Interviewer: The target is a polysaccharide pyruvyl transferase family protein from an uncultured Helicobacter species.

Target sequence: MDYKSSGYGRLLESMPSKRYKVGIIPHIDELTHPTFPTIAGAIGGSVLISPSDEPMHVLEMIASCESILSSAMHGLIIADGMGIPNKRILVCGSMYAQNRKFEDYYSVYGISPKILDVRGKDLSSYDWAEVAESITRDYAIPSDKVRSIKQELLECFPF

Starting minibinder sequence: MSLIEFLATMLLFIKNKKLRKELKSIIKEIKKEGGGKKPSKKLIKRIEKFIKKFNKEAKKVWRDD

The predicted pose of the binder on its target:
Amino acid sequence: MDYKSSGYGRLLESMPSKRYKVGIIPHIDELTHPTFPTIAGAIGGSVLISPSDEPMHVLEMIASCESILSSAMHGLIIADGMGIPNKRILVCGSMYAQNRKFEDYYSVYGISPKILDVRGKDLSSYDWAEVAESITRDYAIPSDKVRSIKQELLECFPF
Amino acid sequence: MSLIEFLATMLLFIKNKKLRKELKSIIKEIKKEGGGKKPSKKLIKRIEKFIKKFNKEAKKVWRDD
Repeated sequence: MDYKSSGYGRLLESMPSKRYKVGIIPHIDELTHPTFPTIAGAIGGSVLISPSDEPMHVLEMIASCESILSSAMHGLIIADGMGIPNKRILVCGSMYAQNRKFEDYYSVYGISPKILDVRGKDLSSYDWAEVAESITRDYAIPSDKVRSIKQELLECFPF
Repeated sequence: MSLIEFLATMLLFIKNKKLRKELKSIIKEIKKEGGGKKPSKKLIKRIEKFIKKFNKEAKKVWRDD
């Protein structure tokens, strides 16, 4: 039996339970950036989720997280679609140069979420337990907007 | 999160019109069968075949991000 079929079989029998406090997602161009494993080591109950893994596995891992910290825009969009609190992390200038596409995404819902900008910062100076709690706390954007995103995914895609 | 909700998030990875149409059709069939808690063997096979196509196609989305 295919390894992917085994993972799907588990999903059919039960949806993924929450196993991780924070899923941490680098951008595909940041897979070797040392900030991500450093943060994962500092946040108890976290997991590093590679966008280069099998797509179904990435979705299952995200679904297993209570919250998401992502440099990749699709990590934020997927988490929103799953109703999972999430926050953008900014680790390098090349991702800062892409700010416009993030702003365009959030403008659809009329929000401007907080960003964790760690560029040039000493990572040991952070209270990472507090940072982890802040993801859910700062995501307390009106629940009608979260429900609207989930409803758009479920009810009507004109595509 | 329900099975239907999980499957619907896969639409975020798919630009291909044929694959999107197939996924939407699968979701409709799950709804007809009672929300997907215990899908038929036929539906399970259909979903498994779709996931193979999804994994192949969806790898591109992270490159386009």

Designer: All structures and binding outcomes here come from computational prediction, not measurement.

Interviewer: The first candidate carries Phe54Leu in the binder. Is its predicted binding stronger or weaker?

Designer: Weaker. Phe54, in the binder's third helix, rests against the target's Pro55 and Leu59, while leucine makes no lasting contact. The smaller side chain probably falls short of this nonpolar patch. The starting design stays.

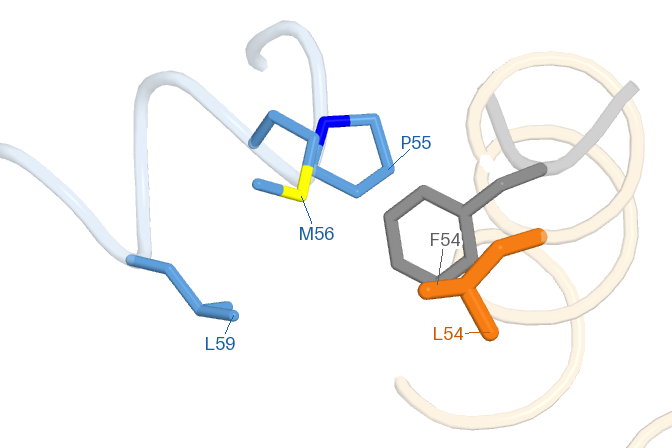
Phe54Leu beside the target's Pro55, Met56 and Leu59, with the old side chain gray, the new one orange and target residues blue. Here and below, any dashes link polar atoms that lie close in one sampled model; the text goes by what most predictions agree on, which may be fewer bonds.

Interviewer: Trp62Phe: keep or toss, going by the predictions?

Designer: Keep; predicted binding improves. Near the end of the third helix, tryptophan meets the target's Pro51, Val58, His74 and Ile78. Phenylalanine retains them and adds Ala72, so a smaller ring may fit this largely nonpolar pocket more comfortably. This is now the best design so far.

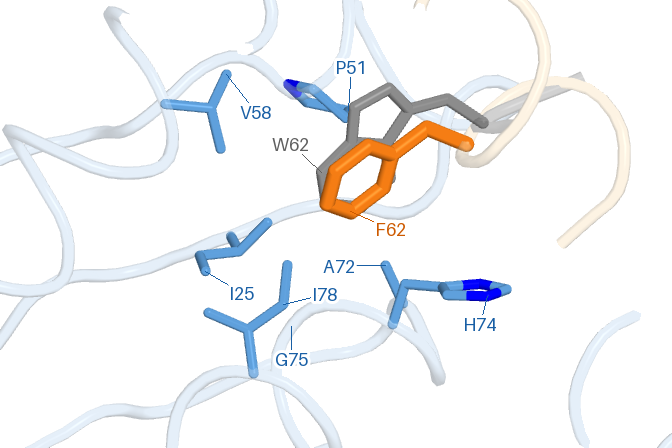
Trp62Phe among the target's Pro51, Val58, Ala72, His74 and Ile78.

Interviewer: Is Glu5Met predicted to be deleterious to binding?

Designer: Yes, severely, so it is dropped. Glu5, in the first helix, only grazes the target's Leu154, and methionine only grazes Lys150. The binder's Ala8 also loses touch with Leu154, but such small contact changes don't explain so large a decline.

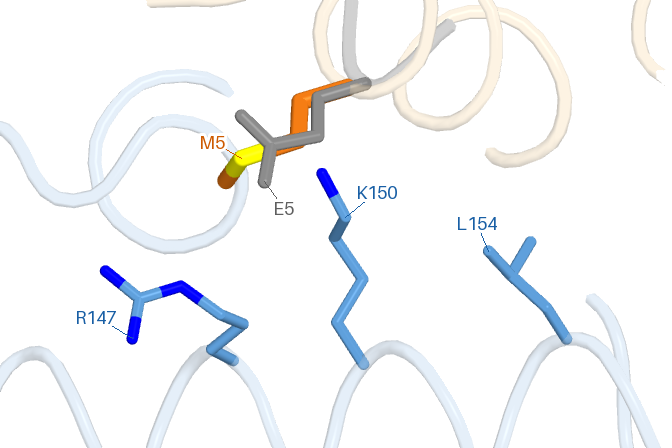
Glu5Met near the target's Arg147, Lys150 and Leu154.

Interviewer: Suppose I'm deciding whether to order Leu3Glu. Is it expected to bind better or worse than the best design so far?

Designer: Worse, so Leu3 stays. It lies against the target's Leu12 and Met15, whereas glutamate merely brushes Ser14 and Met15, and the binder settles in a different position. A charged group is probably a poor partner for that greasy surface.

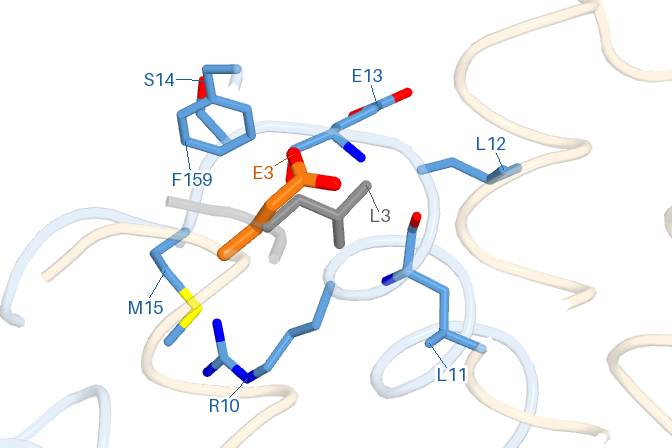
Leu3Glu beside the target's Leu12, Ser14 and Met15.

Interviewer: Tell me plainly whether Leu23Arg helps or harms predicted binding.

Designer: It harms it badly and is discarded. Leu23, in the second helix, has no consistent contact with the target, yet with arginine the binder can't be placed reliably. Perhaps leucine helps hold the binder's helices together, though the contacts can't establish that.

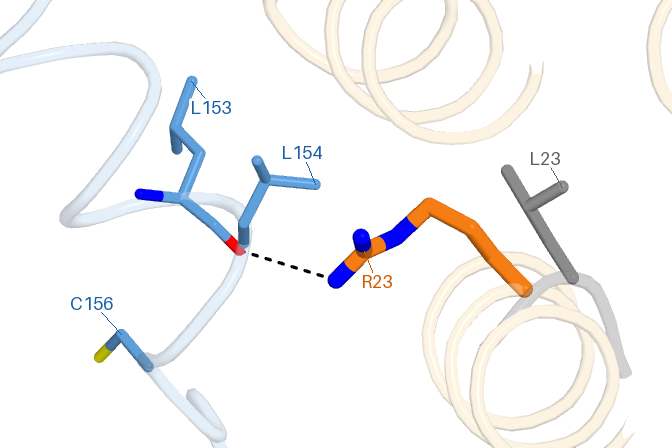
Leu23Arg with the target's Leu153, Leu154 and Cys156.

Interviewer: Consider Glu48Leu. Does it raise, lower or preserve computed binding?

Designer: It raises it. Glu48, in the third helix, touches the target's Tyr8. Leucine keeps that contact and reaches Gly9 and Leu12 too, plausibly because a nonpolar side chain suits this stretch of helix better than a charge. It joins Phe62 in the best design so far.

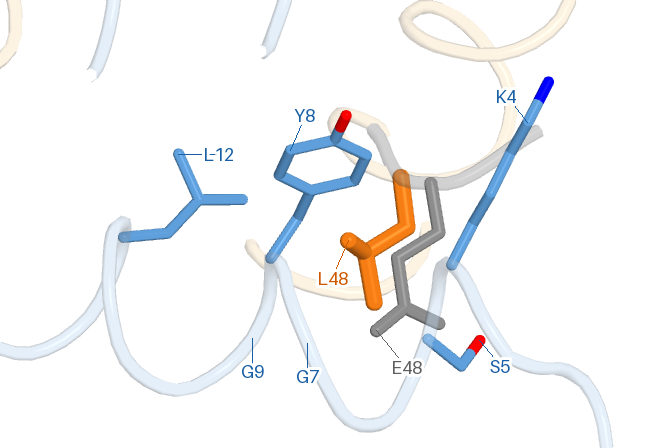
Glu48Leu against the target's Tyr8, Gly9 and Leu12.

Interviewer: What about Ile4Tyr together with Asp65Asn: stronger or weaker in the prediction?

Designer: Weaker, and neither is kept. Position 4 stays clear of the target with either side chain. Asp65, at the binder's tip, forms hydrogen bonds to the backbone of the target's Met73 and His74 and a salt bridge with Lys101. Neutral asparagine loses these, keeping only its links to His27 and His74's surface. That is the likelier cause, but the mutations aren't separated.

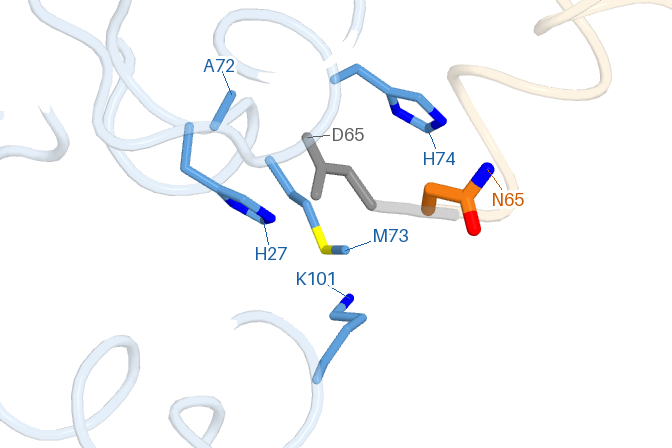
Asp65Asn among the target's His27, Ala72, Met73, His74 and Lys101.

Interviewer: Phe6Glu: keep or toss, for predicted binding?

Designer: Toss; it is far worse. From the first helix, Phe6 nestles among the target's Leu11, Met15, Met56, Leu59, Glu60, Ala63 and Met82. With glutamate, no dependable binding arrangement emerges. Putting a negative charge into a mostly hydrophobic pocket, next to Glu60, is probably costly.

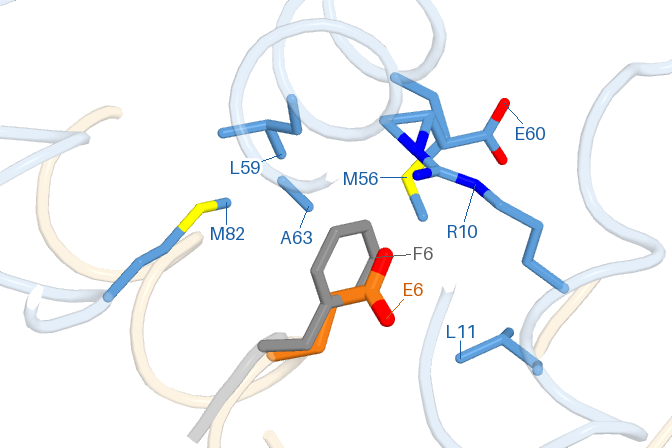
Phe6Glu with the target's Leu11, Met56, Leu59, Glu60, Ala63 and Met82.

Interviewer: Do the predictions make Val61Ser deleterious?

Designer: No, it is about neutral. Val61, late in the third helix, touches the target's His74. Serine lets go, while the binder's Phe13 picks up a contact with that histidine. The valine's contact seems dispensable, but with nothing gained, Val61 stays.

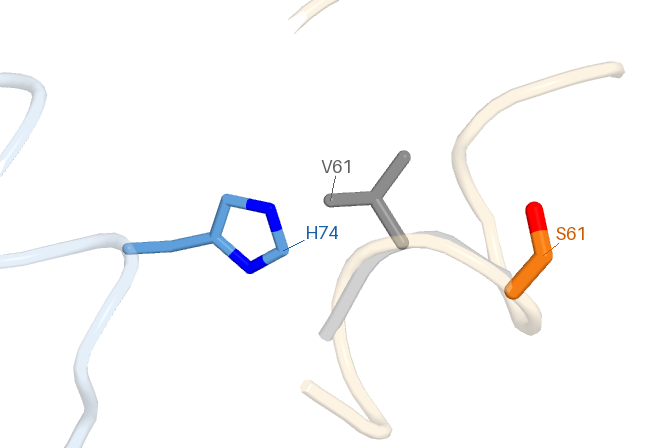
Val61Ser next to the target's His74.

Interviewer: If I ordered Leu12Phe with Arg20Leu, should I expect better or worse binding than the best design so far?

Designer: Better; predicted binding improves, and both are carried forward. In the first helix, Leu12 touches only the target's Ile77, whereas phenylalanine also reaches Gly81, Val146, Ile149, Lys150 and Leu153. Position 20 stays off the target before and after. The ring filling a hydrophobic hollow is the natural explanation, although neither mutation appears alone.

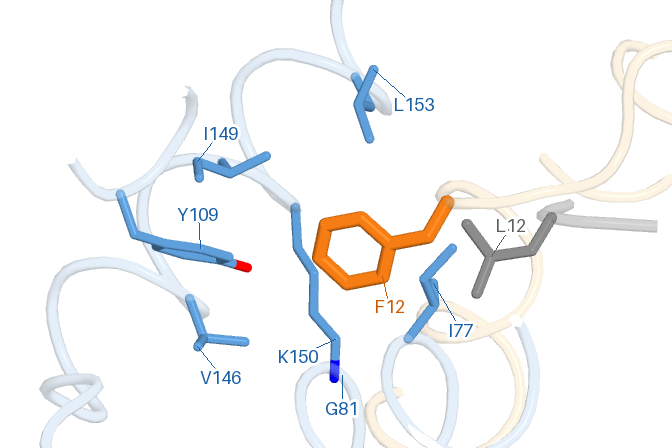
Leu12Phe among the target's Ile77, Gly81, Val146, Ile149, Lys150 and Leu153.

Interviewer: Does Lys24Gln help or harm modelled binding?

Designer: It harms it greatly. Lys24, in the second helix, donates hydrogen bonds to the backbone of the target's Leu153 and Cys156 and leans on Leu154. Glutamine holds none of these, and the binder moves on the target. A long, positive side chain probably suits the exposed carbonyls at the end of that target helix. Lysine stays.

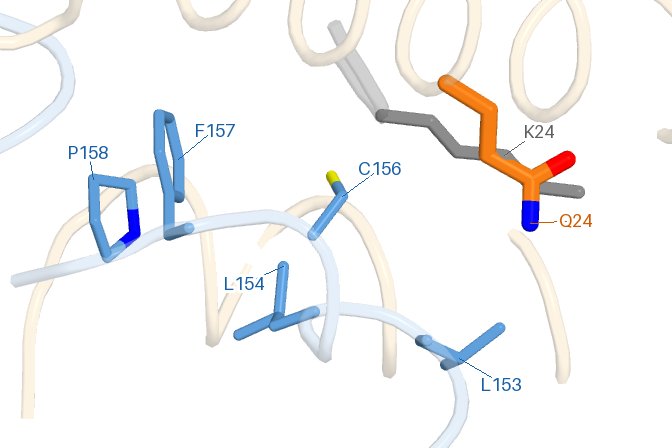
Lys24Gln near the target's Leu153, Leu154 and Cys156.

Interviewer: Take Lys28Ser. Is predicted binding raised, lowered or preserved?

Designer: Lowered sharply, so it is left out. Lys28, also in the second helix, makes no regular contact with the target, but the serine version has no trustworthy docked position. The contacts offer no explanation; serine's weaker tendency to form helices is one possibility.

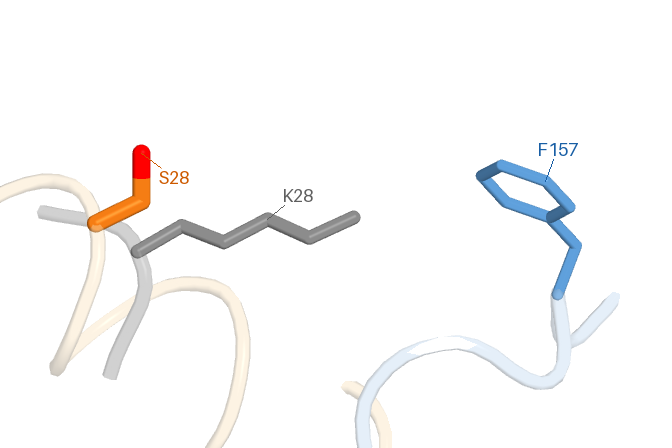
Lys28Ser, overlaid on the earlier design's pose, with the target's Phe157.

Interviewer: Pick the word for Ala8Ser plus Arg63Leu: stronger or weaker predicted binding?

Designer: Stronger, making this the best design so far. In the first helix, Ala8 touches the target's Lys150, and serine adds a hydrogen bond to it. In the third, Arg63 just skims the target's Ile28, while leucine sits against it. Each suits its partner chemically, so either or both could be responsible.

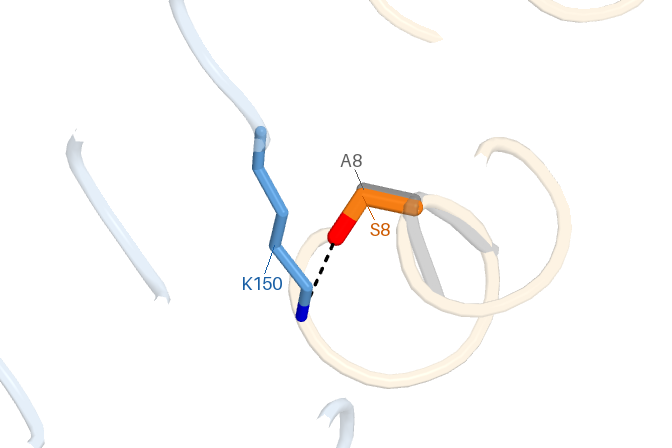
Ala8Ser beside the target's Lys150.

Interviewer: Phe6Glu combined with Leu11Ala: keep or toss, on computed binding?

Designer: Toss; it worsens. Of Phe6's partners on the target, glutamate retains only Met56 and Met82, and it sits near the like-charged Glu60. Alanine at position 11 still touches the target's Leu153 and Leu154, as leucine does. Given its earlier result alone, Phe6Glu is the likely cause. The drop is milder here, but the surrounding design has changed too, so Leu11Ala can't be credited.

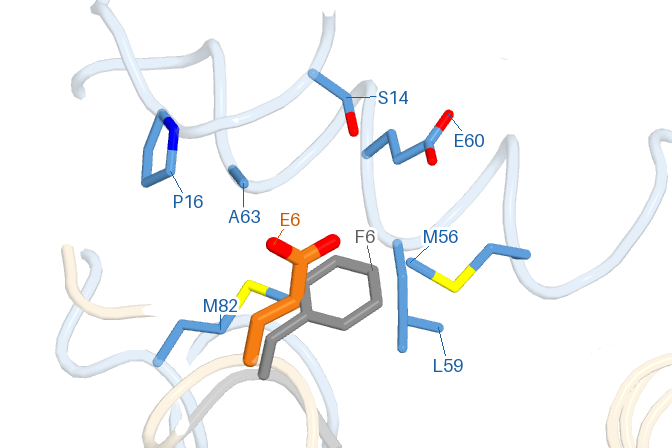
Phe6Glu near the target's Met56, Leu59, Glu60, Ala63 and Met82.

Interviewer: Is Lys24Arg expected to be deleterious?

Designer: No, predicted binding is about equal. Like lysine, arginine forms a hydrogen bond to the backbone of the target's Leu153 and touches Leu154. Set beside the glutamine result, this suggests that reach and positive charge are what matter here. Lys24 is retained.

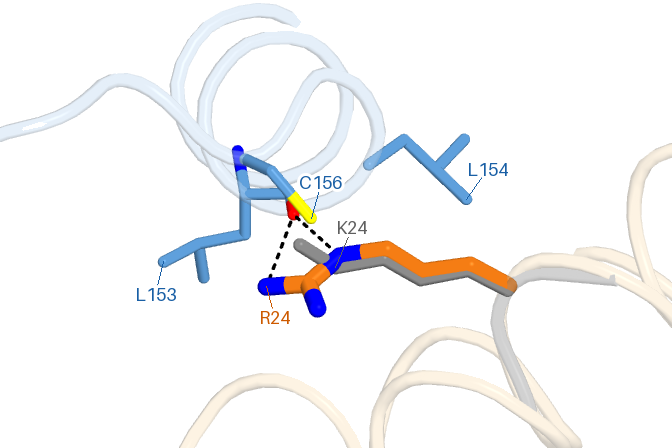
Lys24Arg with the target's Leu153, Leu154 and Cys156.

Interviewer: Would an order for Thr9Val bring better or worse predicted binding than the best design so far?

Designer: Neither; it's about the same. Thr9, in the first helix, contacts the target's Ile78, Gly81 and Met82, with a hydrogen bond to the Gly81 backbone. Similarly shaped valine keeps the contacts without the bond, so fit appears to count for more than the hydroxyl. Threonine remains.

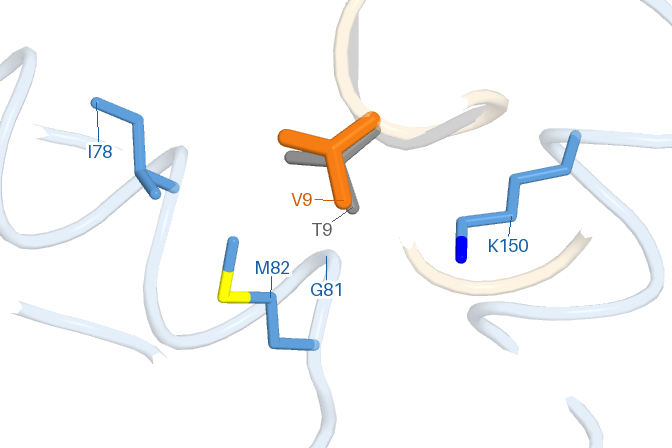
Thr9Val against the target's Ile78, Gly81 and Met82.

Interviewer: Plainly, does Phe54Met help or harm in the prediction?

Designer: Neither, really, so Phe54 stays. The ring now covers the target's Pro55, Met56 and Leu59, and methionine keeps only Met56. Its length and flexibility may let it stay in touch where leucine doesn't, although those candidates start from different designs.

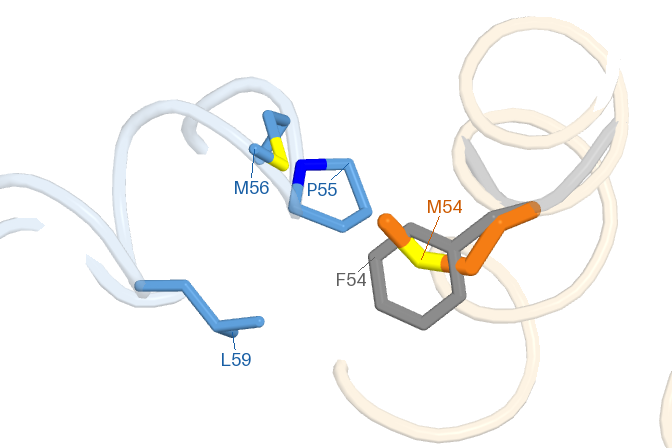
Phe54Met beside the target's Pro55, Met56 and Leu59.

Interviewer: Consider Phe13Leu. Does it raise, lower or preserve expected binding?

Designer: It preserves it. Phe13, in the first helix, meets the target's Leu59, His74 and Ile78. Leucine gives up the histidine but keeps the two aliphatic partners, which seem to be enough. The mutation isn't adopted.

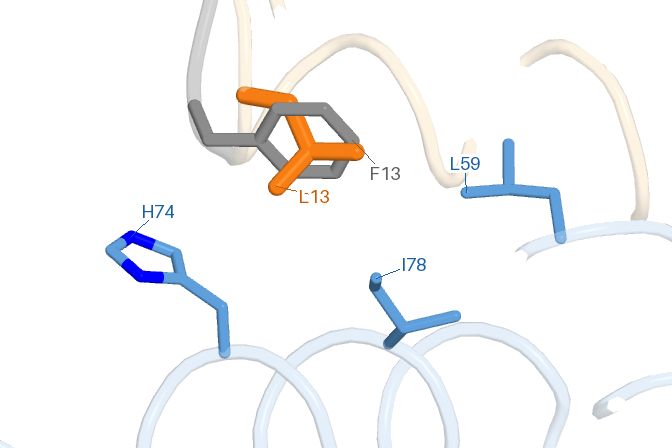
Phe13Leu among the target's Leu59, His74 and Ile78.

Interviewer: Which design is best overall?

Designer: The one combining Ala8Ser, Leu12Phe, Arg20Leu, Glu48Leu, Trp62Phe and Arg63Leu. It is predicted to bind far better than the starting design, with a confidently modelled interface.

Final sequence: MSLIEFLSTMLFFIKNKKLLKELKSIIKEIKKEGGGKKPSKKLIKRILKFIKKFNKEAKKVFLDD

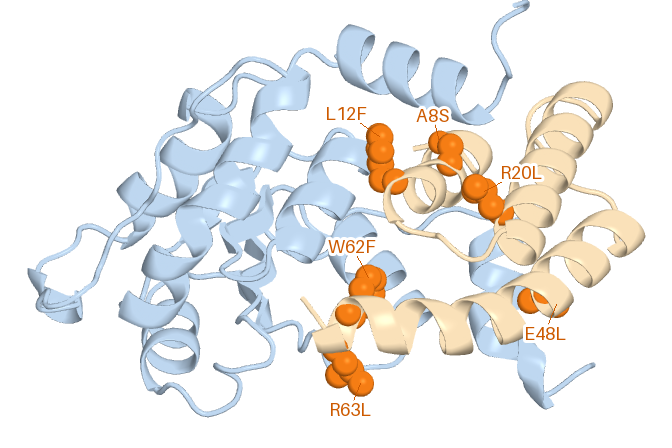
The final complex, with the target pale blue, the binder pale orange and side chains that differ from the start as orange spheres.

Interviewer: What does this target want from a binder?

Designer: The predictions favor a broad hydrophobic face built from the binder's first and third helices. Phe6 fills the pocket around the target's Met56, Leu59 and Met82, and Phe12 occupies the hollow by Ile77 and Ile149. At position 62, phenylalanine is preferred to tryptophan against the target's Val58, His74 and Ile78. Leucines at 3 and 48 cover the area around the target's Leu12. The binder's position 54 accepts phenylalanine or methionine, 13 phenylalanine or leucine, 9 threonine or valine, and 61 valine or serine.

Around that face, the predictions favor lysine or arginine at 24 for the backbone of the target's Leu153. They probably also favor aspartate at 65 by the target's Lys101, serine at 8 by Lys150 and leucine at 63 by Ile28, though the evidence for these, as for Phe12, comes from paired mutations.

They disfavor glutamate at the binder's positions 3, 6 and 48, glutamine at 24 and leucine at 54. Glu5Met, Leu23Arg and Lys28Ser are also best avoided: a residue with little or no target contact can still matter greatly to predicted binding.